# A minibinder against a quinone oxidoreductase family protein

The surface covered by this 69-residue minibinder consisted mostly of loops, rich in proline and other hydrophobic residues, on a quinone oxidoreductase family protein from Actinomycetes. All structures and all verdicts on binding were computed, not measured.

Target sequence: MKAVRFHETGGPEVLQYEDVEVPTPGPGQVRVRVAASAFNAADDGMRAGFLPIPVVLPHVPGYDVSGTVDALGEGVEDLAVGDAVIAFLPMERDGGAAEHVIAPADALVAAPTT

Starting binder: GRRLRPVTLRYEEDGRPRTVVVPVSEDAVVTIDGNTLVVAAKSEDEVAELKRYADFLASLGITFRVERQ

Backbone model:
Amino acid sequence: MKAVRFHETGGPEVLQYEDVEVPTPGPGQVRVRVAASAFNAADDGMRAGFLPIPVVLPHVPGYDVSGTVDALGEGVEDLAVGDAVIAFLPMERDGGAAEHVIAPADALVAAPTT
Amino acid sequence: GRRLRPVTLRYEEDGRPRTVVVPVSEDAVVTIDGNTLVVAAKSEDEVAELKRYADFLASLGITFRVERQ
Repeated sequence: MKAVRFHETGGPEVLQYEDVEVPTPGPGQVRVRVAASAFNAADDGMRAGFLPIPVVLPHVPGYDVSGTVDALGEGVEDLAVGDAVIAFLPMERDGGAAEHVIAPADALVAAPTT
Repeated sequence: GRRLRPVTLRYEEDGRPRTVVVPVSEDAVVTIDGNTLVVAAKSEDEVAELKRYADFLASLGITFRVERQ
């Protein structure tokens, strides 16, 4: 899948657009096919090293995500593949600047179907 | 606000080298020994902030300790 990542903290020049492995959801997680992801000042602050938030490198930014559930992890019962969802993702984990993202099932909110 | 510096820790996940960056204040004393990271901070506010990420760092296999100087 295509994703935007940074391999070191810094300014916007550290962002790379690259091919990465499609992630698999673990227990209590889902995979979302990303339709849109929003970026804000906090994403920039984390990339630049201005926030006291640990980051695992390389990192995919973007914690506001909308899309469709395309895989379920073990124990996920209240969601189905094809569900339209909105997610607010933990900043210390990989985000939505990618074709797919892993989200905790409890971080999802149903999106309007109309 | 506080001036932050990156502390880089290399660790292994499933036999692969991985990197985590932990931003800490410039006046914090840092000790790294293998997968053990100790941060001694002068500010109680910084101690509390860093402790919020102890479970996350433990999930990576990092022993993280935060102390007040």

In the starting model, binder T19 and V21, on strand 2, formed backbone hydrogen bonds with target L57 and V55, respectively. L4, on binder strand 1, lay against target F50, L51 and P52, while binder helix 1 covered target I53, P54, V56, E92 and R93. Each step altered binder residues in the baseline, the best design up to that point.

## 1. E49->V + F56->E

In the binder's helix, E49 grazed target P52, and F56 rested on target P54, V56, E92 and R93. The variant was predicted to be a far worse binder than the baseline. It could not be placed reliably on the target. Glutamate may have suited the nonpolar P54 and nearby acidic E92 poorly, although the valine could also have contributed.

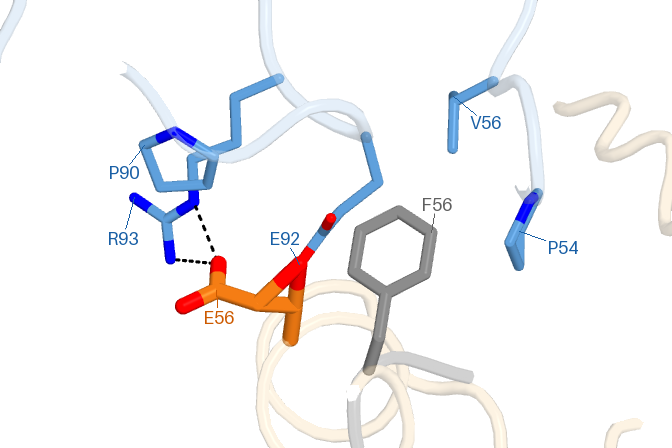
F56->E beside target P54, V56, E92 and R93, with the old side chain gray, the new one orange and target residues blue. In every panel, a dashed line is a polar contact in that particular model; the text follows the consensus of the predictions, so the two can differ.

## 2. R18->V + E49->Y

Binder R18, on strand 2, brushed target V56 and L57, and binder E49 just reached target P52. Set against the baseline, the variant was a much stronger binder in the prediction, and both replacements were carried forward.

V18 made no lasting contact, but Y49 settled against target P52. Binder V21, P23 and Y53 also gained contacts with target T9, G49 and E92, respectively. Aromatic rings pair well with proline, which offers one explanation, though valine's preference for strands may have helped too.

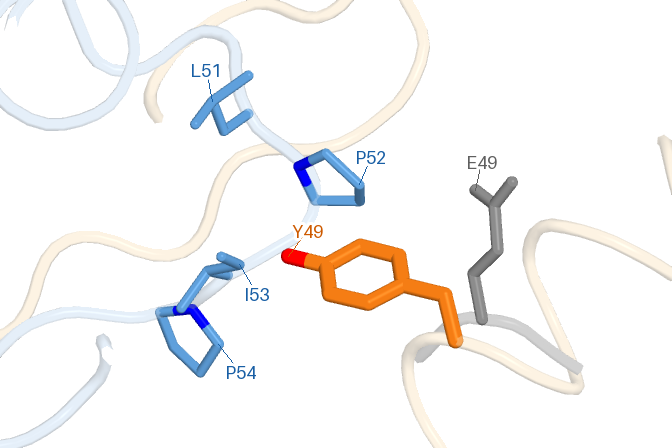
E49->Y beside target L51, P52, I53 and P54.

## 3. L4->N + R5->Q

On binder strand 1, L4 contacted target F50, L51 and P52, while R5 skimmed target G49. The variant behaved in the model as a severely compromised binder. No dependable complex emerged. Asparagine, short and polar, was plausibly a poor cover for that hydrophobic patch, but its effect could not be separated from the glutamine's.

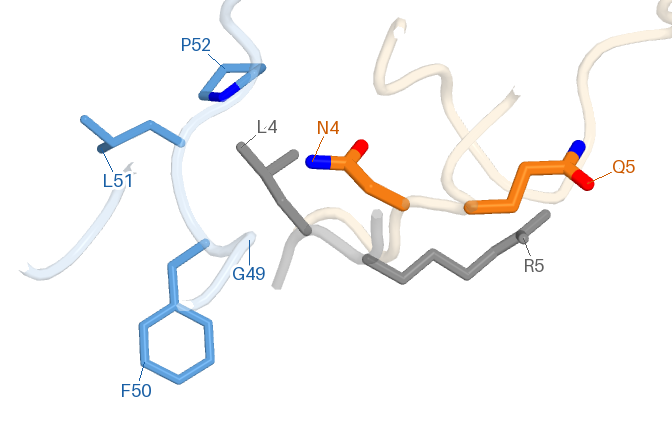
L4->N + R5->Q beside target G49, F50, L51 and P52.

## 4. P6->L + Y49->E

Binder P6, on strand 1, sat against target G49, and binder Y49 against target P52. Our model estimated that these replacements greatly diminished binding.

L6 still reached target G49, but E49 only grazed P52. Binder V21 lost target T9, and binder P23 shifted from target G49 to P52. The weaker contact at position 49 fitted a role for the tyrosine, though removing a rigid proline might also have mattered.

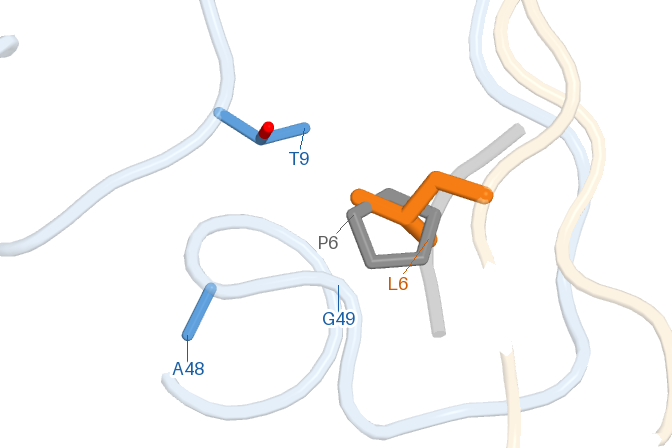
P6->L beside target T9, A48 and G49.

## 5. L4->E + F56->Y

Binder L4 covered target F50, L51 and P52, and binder F56 met target P54, E92 and R93. Next to the baseline, the variant was expected to bind far worse.

E4 made only glancing contact with target F50 and L51, and Y56 kept P54 and E92 but not R93. Binder Y49 also left target P52. A charge on the hydrophobic patch was a likely cost, and the added hydroxyl may have been another.

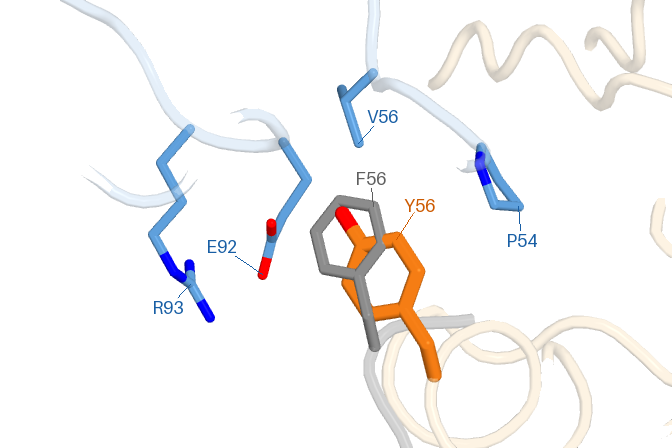
F56->Y beside target P54, V56, E92 and R93.

## 6. T19->S + Y49->V

Binder T19 both hydrogen-bonded to and leaned on target L57, while binder Y49 lay on target P52. By the calculation, the variant probably bound much less strongly.

S19 preserved the backbone bond but lost the nonpolar contact, and V49 hardly reached P52. Both side chains had become smaller, suggesting that backbone pairing needed support from side-chain packing.

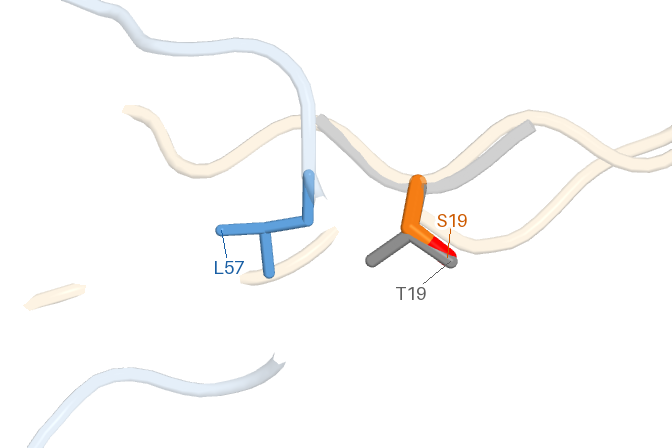
T19->S beside target L57.

## 7. Y49->Q + Y53->Q

Binder Y49 contacted target P52, and Y53, one helical turn along, spanned target I53, P54 and E92. The variant was predicted to be a much poorer binder than the baseline.

Q49 stayed on P52 and added a hydrogen bond to its backbone, but Q53 retained only P54, and binder F56 lost target R93. The new bond apparently could not make up for the lost aromatic surface.

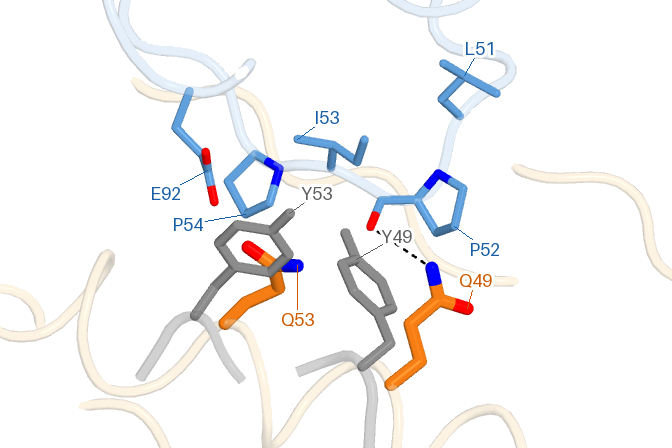
Y49->Q + Y53->Q beside target L51, P52, I53, P54 and E92.

## 8. P6->A + F56->L

Binder P6 touched target G49, and binder F56 lay across target P54, E92 and R93. Compared with the baseline, the variant was a far weaker binder in the model. Its position on the target was uncertain. Both new residues were nonpolar, so the loss of proline's rigidity or phenylalanine's flat face may have been responsible.

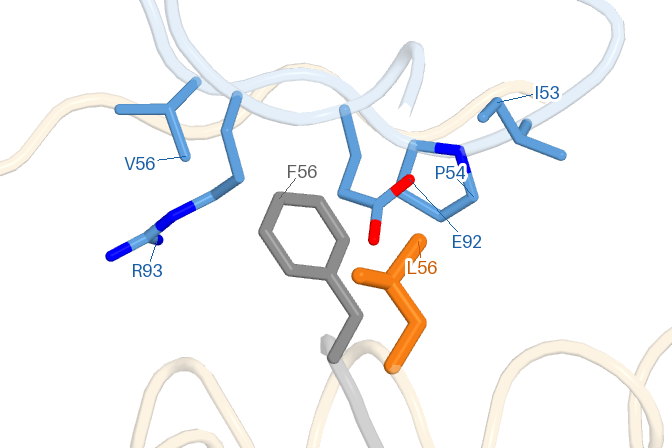
F56->L beside target I53, P54, V56, E92 and R93.

## 9. Y53->H + F56->I

Binder Y53 and F56 shared target P54 and E92, with the former also reaching I53 and the latter R93. The variant behaved computationally as a badly compromised binder.

H53 held only target P54, while I56 met I53, P54 and E92. Farther away, binder L4 lost target F50 and L51. Smaller helix side chains may have let the binder shift, disturbing the other side of the interface.

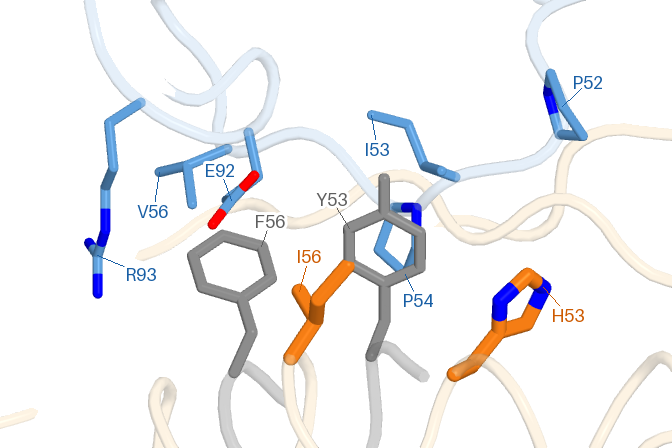
Y53->H + F56->I beside target P52, I53, P54, E92 and R93.

## 10. V22->I + F56->P

Binder V22, on strand 2, brushed target P54, and binder F56 rested on target P54, E92 and R93. Our model estimated that the pair sharply reduced binding. It found no convincing bound arrangement. Proline lacks the backbone NH that a helix needs, so it may have distorted the helix as well as removing the aromatic ring.

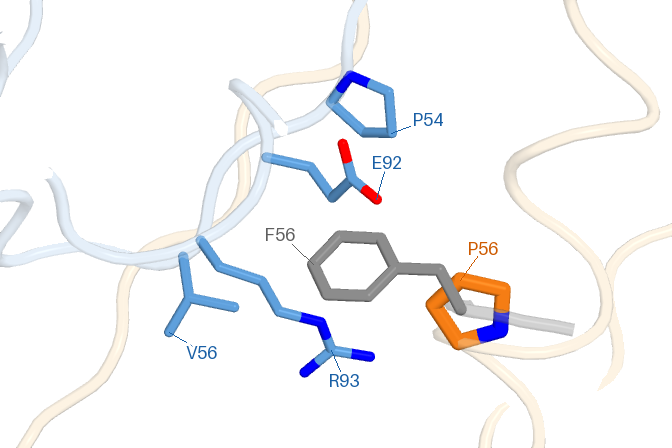
F56->P beside target P54, V56, E92 and R93, with the variant laid onto the baseline's pose.

## 11. V21->L + P23->Y

Binder V21 touched target T9 and L57 and bonded to the backbone of V55. Binder P23, on the same strand, nestled against target G49, L51 and I53. Relative to the baseline, the variant was expected to bind much worse.

L21 kept the backbone bond but traded packing against T9 for V55, and Y23 traded L51 for P52. Hydrogen bonds appeared from binder Y49 to the target P52 backbone and from binder S59 to target R93. However, binder L4 lost target F50 and L51, and binder L57 lost target P54. The bulkier residues perhaps pushed these hydrophobic surfaces apart.

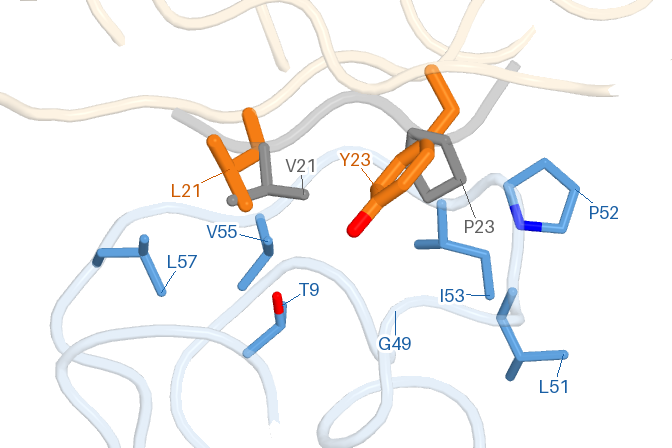
V21->L + P23->Y beside target T9, G49, L51, P52, I53, V55 and L57.

## 12. P6->Y + V20->Y

Binder P6 lay on target G49, and binder V20, on strand 2, skimmed target V55 and V56. The calculation indicated that the variant probably bound far less strongly. No trustworthy pose resulted. Crowding by either tyrosine was possible, but there were no contacts to confirm it.

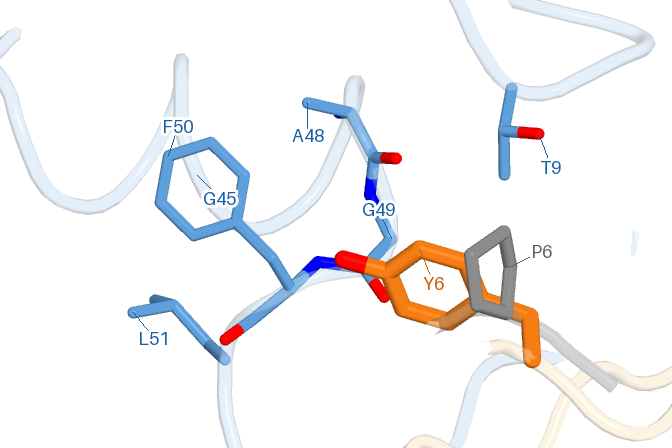
P6->Y beside target T9, A48, G49 and F50, with the variant laid onto the baseline's pose.

## 13. L4->M + T31->E

Binder L4 contacted target F50, L51 and P52, whereas T31, on binder strand 3, had no consistent contact. The variant was predicted to be a better binder than the baseline, and both replacements were carried forward.

M4 kept target F50 and P52 but not L51, and binder P6 gained target F50. E31 remained clear of the target. Flexible methionine may have let strand 1 settle around F50, although an indirect effect of the glutamate could not be excluded.

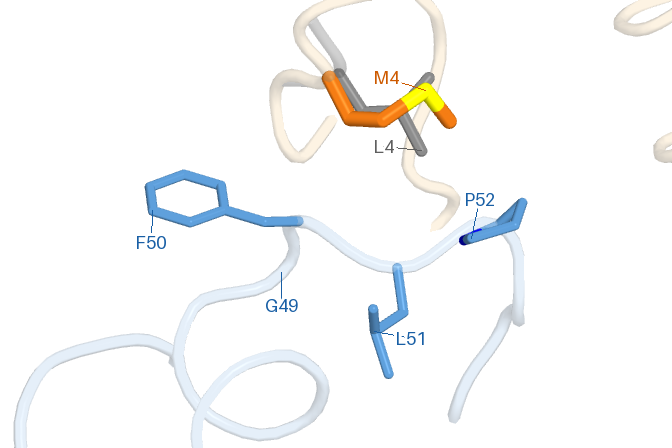
L4->M beside target G49, F50, L51 and P52.

## 14. M4->L + Y53->F

Binder M4 lay against target F50 and P52, and binder Y53 against target I53, P54 and E92. Set against the baseline, the variant was a much weaker binder in the prediction. It could not be positioned with confidence. Leucine had been tolerated in earlier baselines, which cast suspicion on the missing tyrosine hydroxyl without isolating its role.

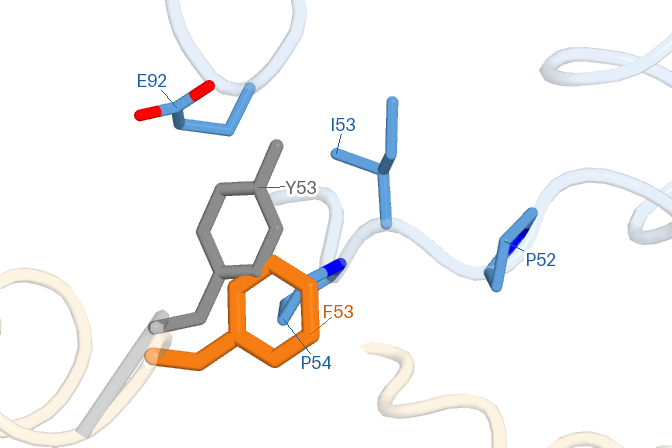
Y53->F beside target P52, I53, P54 and E92.

## 15. M4->L + Y53->M

Binder M4 again started on target F50 and P52, and binder Y53 on target I53, P54 and E92. The variant behaved in the model as a heavily compromised binder.

L4 contacted target L51 and P52, M53 reached only P54, and binder P6 lost target G49 and F50. Methionine seemed unable to match the tyrosine's breadth, while the return to leucine may have loosened strand 1.

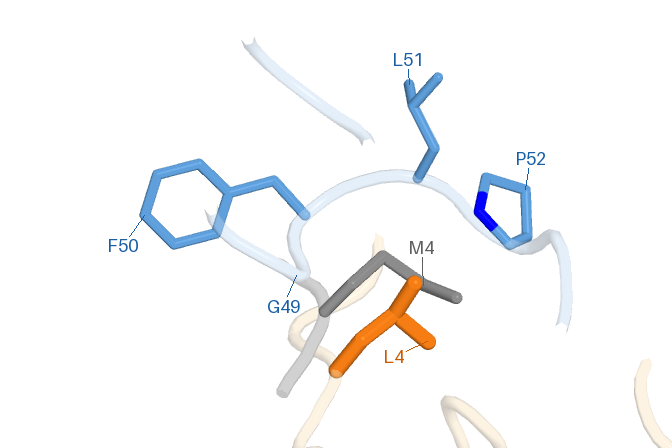
M4->L beside target G49, F50, L51 and P52.

## 16. Y49->L + Y53->N

Binder Y49 covered target P52, and binder Y53 covered target I53, P54 and E92. Our model estimated that these replacements lowered binding substantially.

L49 remained on P52. N53 touched P54 and hydrogen-bonded to the P52 backbone, but lost I53 and E92. As in step 7, a new hydrogen bond appeared to be poor compensation for removing both rings.

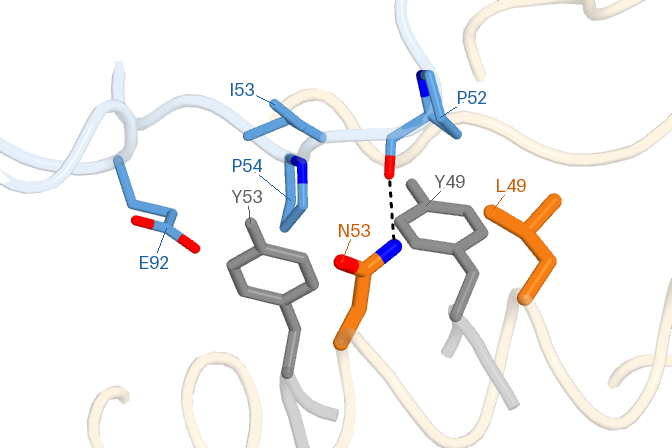
Y49->L + Y53->N beside target P52, I53, P54 and E92.

## 17. R5->D + F56->Y

Binder R5 lightly touched target G49, and binder F56 sat on target P54, E92 and R93. Next to the baseline, the variant was expected to bind far more weakly. The model gave no reliable complex. Aspartate is a poor strand former, and the extra hydroxyl may have fitted badly, but the cause remained open.

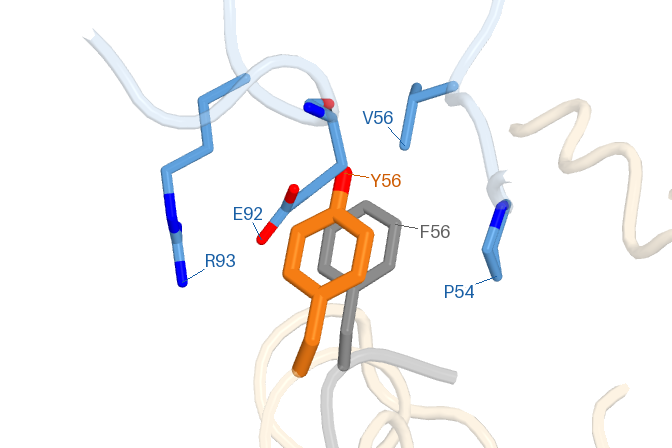
F56->Y beside target P54, V56, E92 and R93.

## 18. Y53->F + F56->I

Binder Y53 met target I53, P54 and E92, and binder F56 met target P54, E92 and R93. According to the model, the variant probably bound much less strongly.

F53 and I56 both contacted target I53 and P54, with F53 also on P52, but neither reached E92 or R93. Binder M4 lost target F50 and P52, and binder P6 lost F50. The original aromatic pair may have held the binder at an angle that engaged both sides of the site.

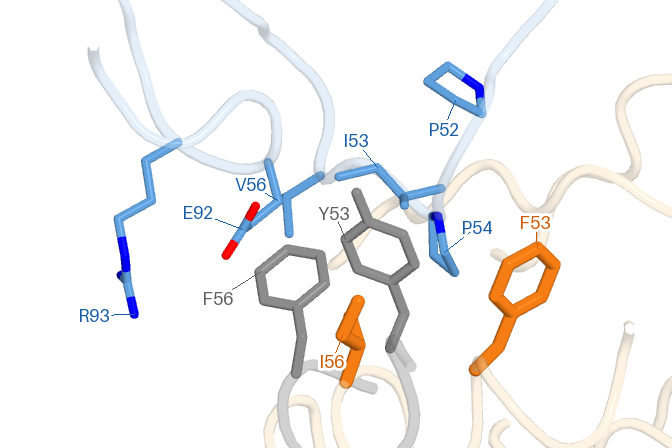
Y53->F + F56->I beside target P52, I53, P54, E92 and R93.

## What the predictions favored

The best design came from step 13 and carried L4->M + R18->V + T31->E + E49->Y. Its modelled interface was confident, and its predicted binding was far better than that of the start.

Final binder: GRRMRPVTLRYEEDGRPVTVVVPVSEDAVVEIDGNTLVVAAKSEDEVAYLKRYADFLASLGITFRVERQ

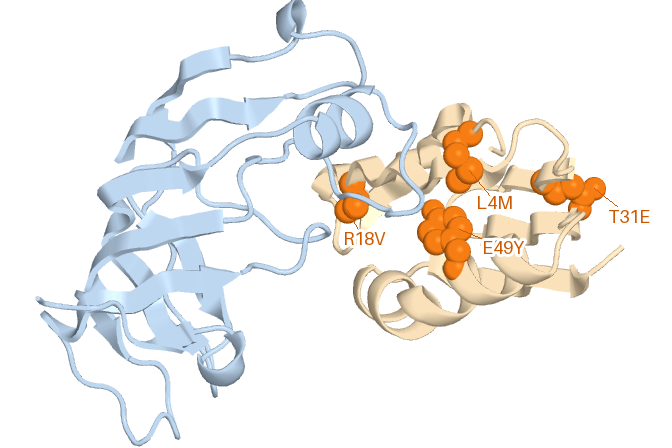
The whole final complex, with the target pale blue, the binder pale orange and side chains that differ from the start as orange spheres.

Because replacements always came in pairs, the preferences at single positions were inferences. The predictions favored a binder strand paired with the backbone of target V55 and L57, with β-branched T19 and V21 adding side-chain contact and compact P23 against target G49, L51 and I53. On binder strand 1, they favored flexible, nonpolar M4 over target F50 and P52, beside P6 on target G49 and F50.

On the binder's helix, they favored aromatic rings: Y49 on target P52, Y53 across target I53, P54 and E92, and F56 across target P54, E92 and R93. Binder L57 and L60, never varied, added nonpolar cover on target P54 and V56, respectively.

The changes to avoid, by these predictions, were polar or charged residues at binder position 4, extra bulk along strand 2, loss of the prolines at 6 and 23, and replacement of the helix aromatics, even by close relatives or in exchange for a hydrogen bond.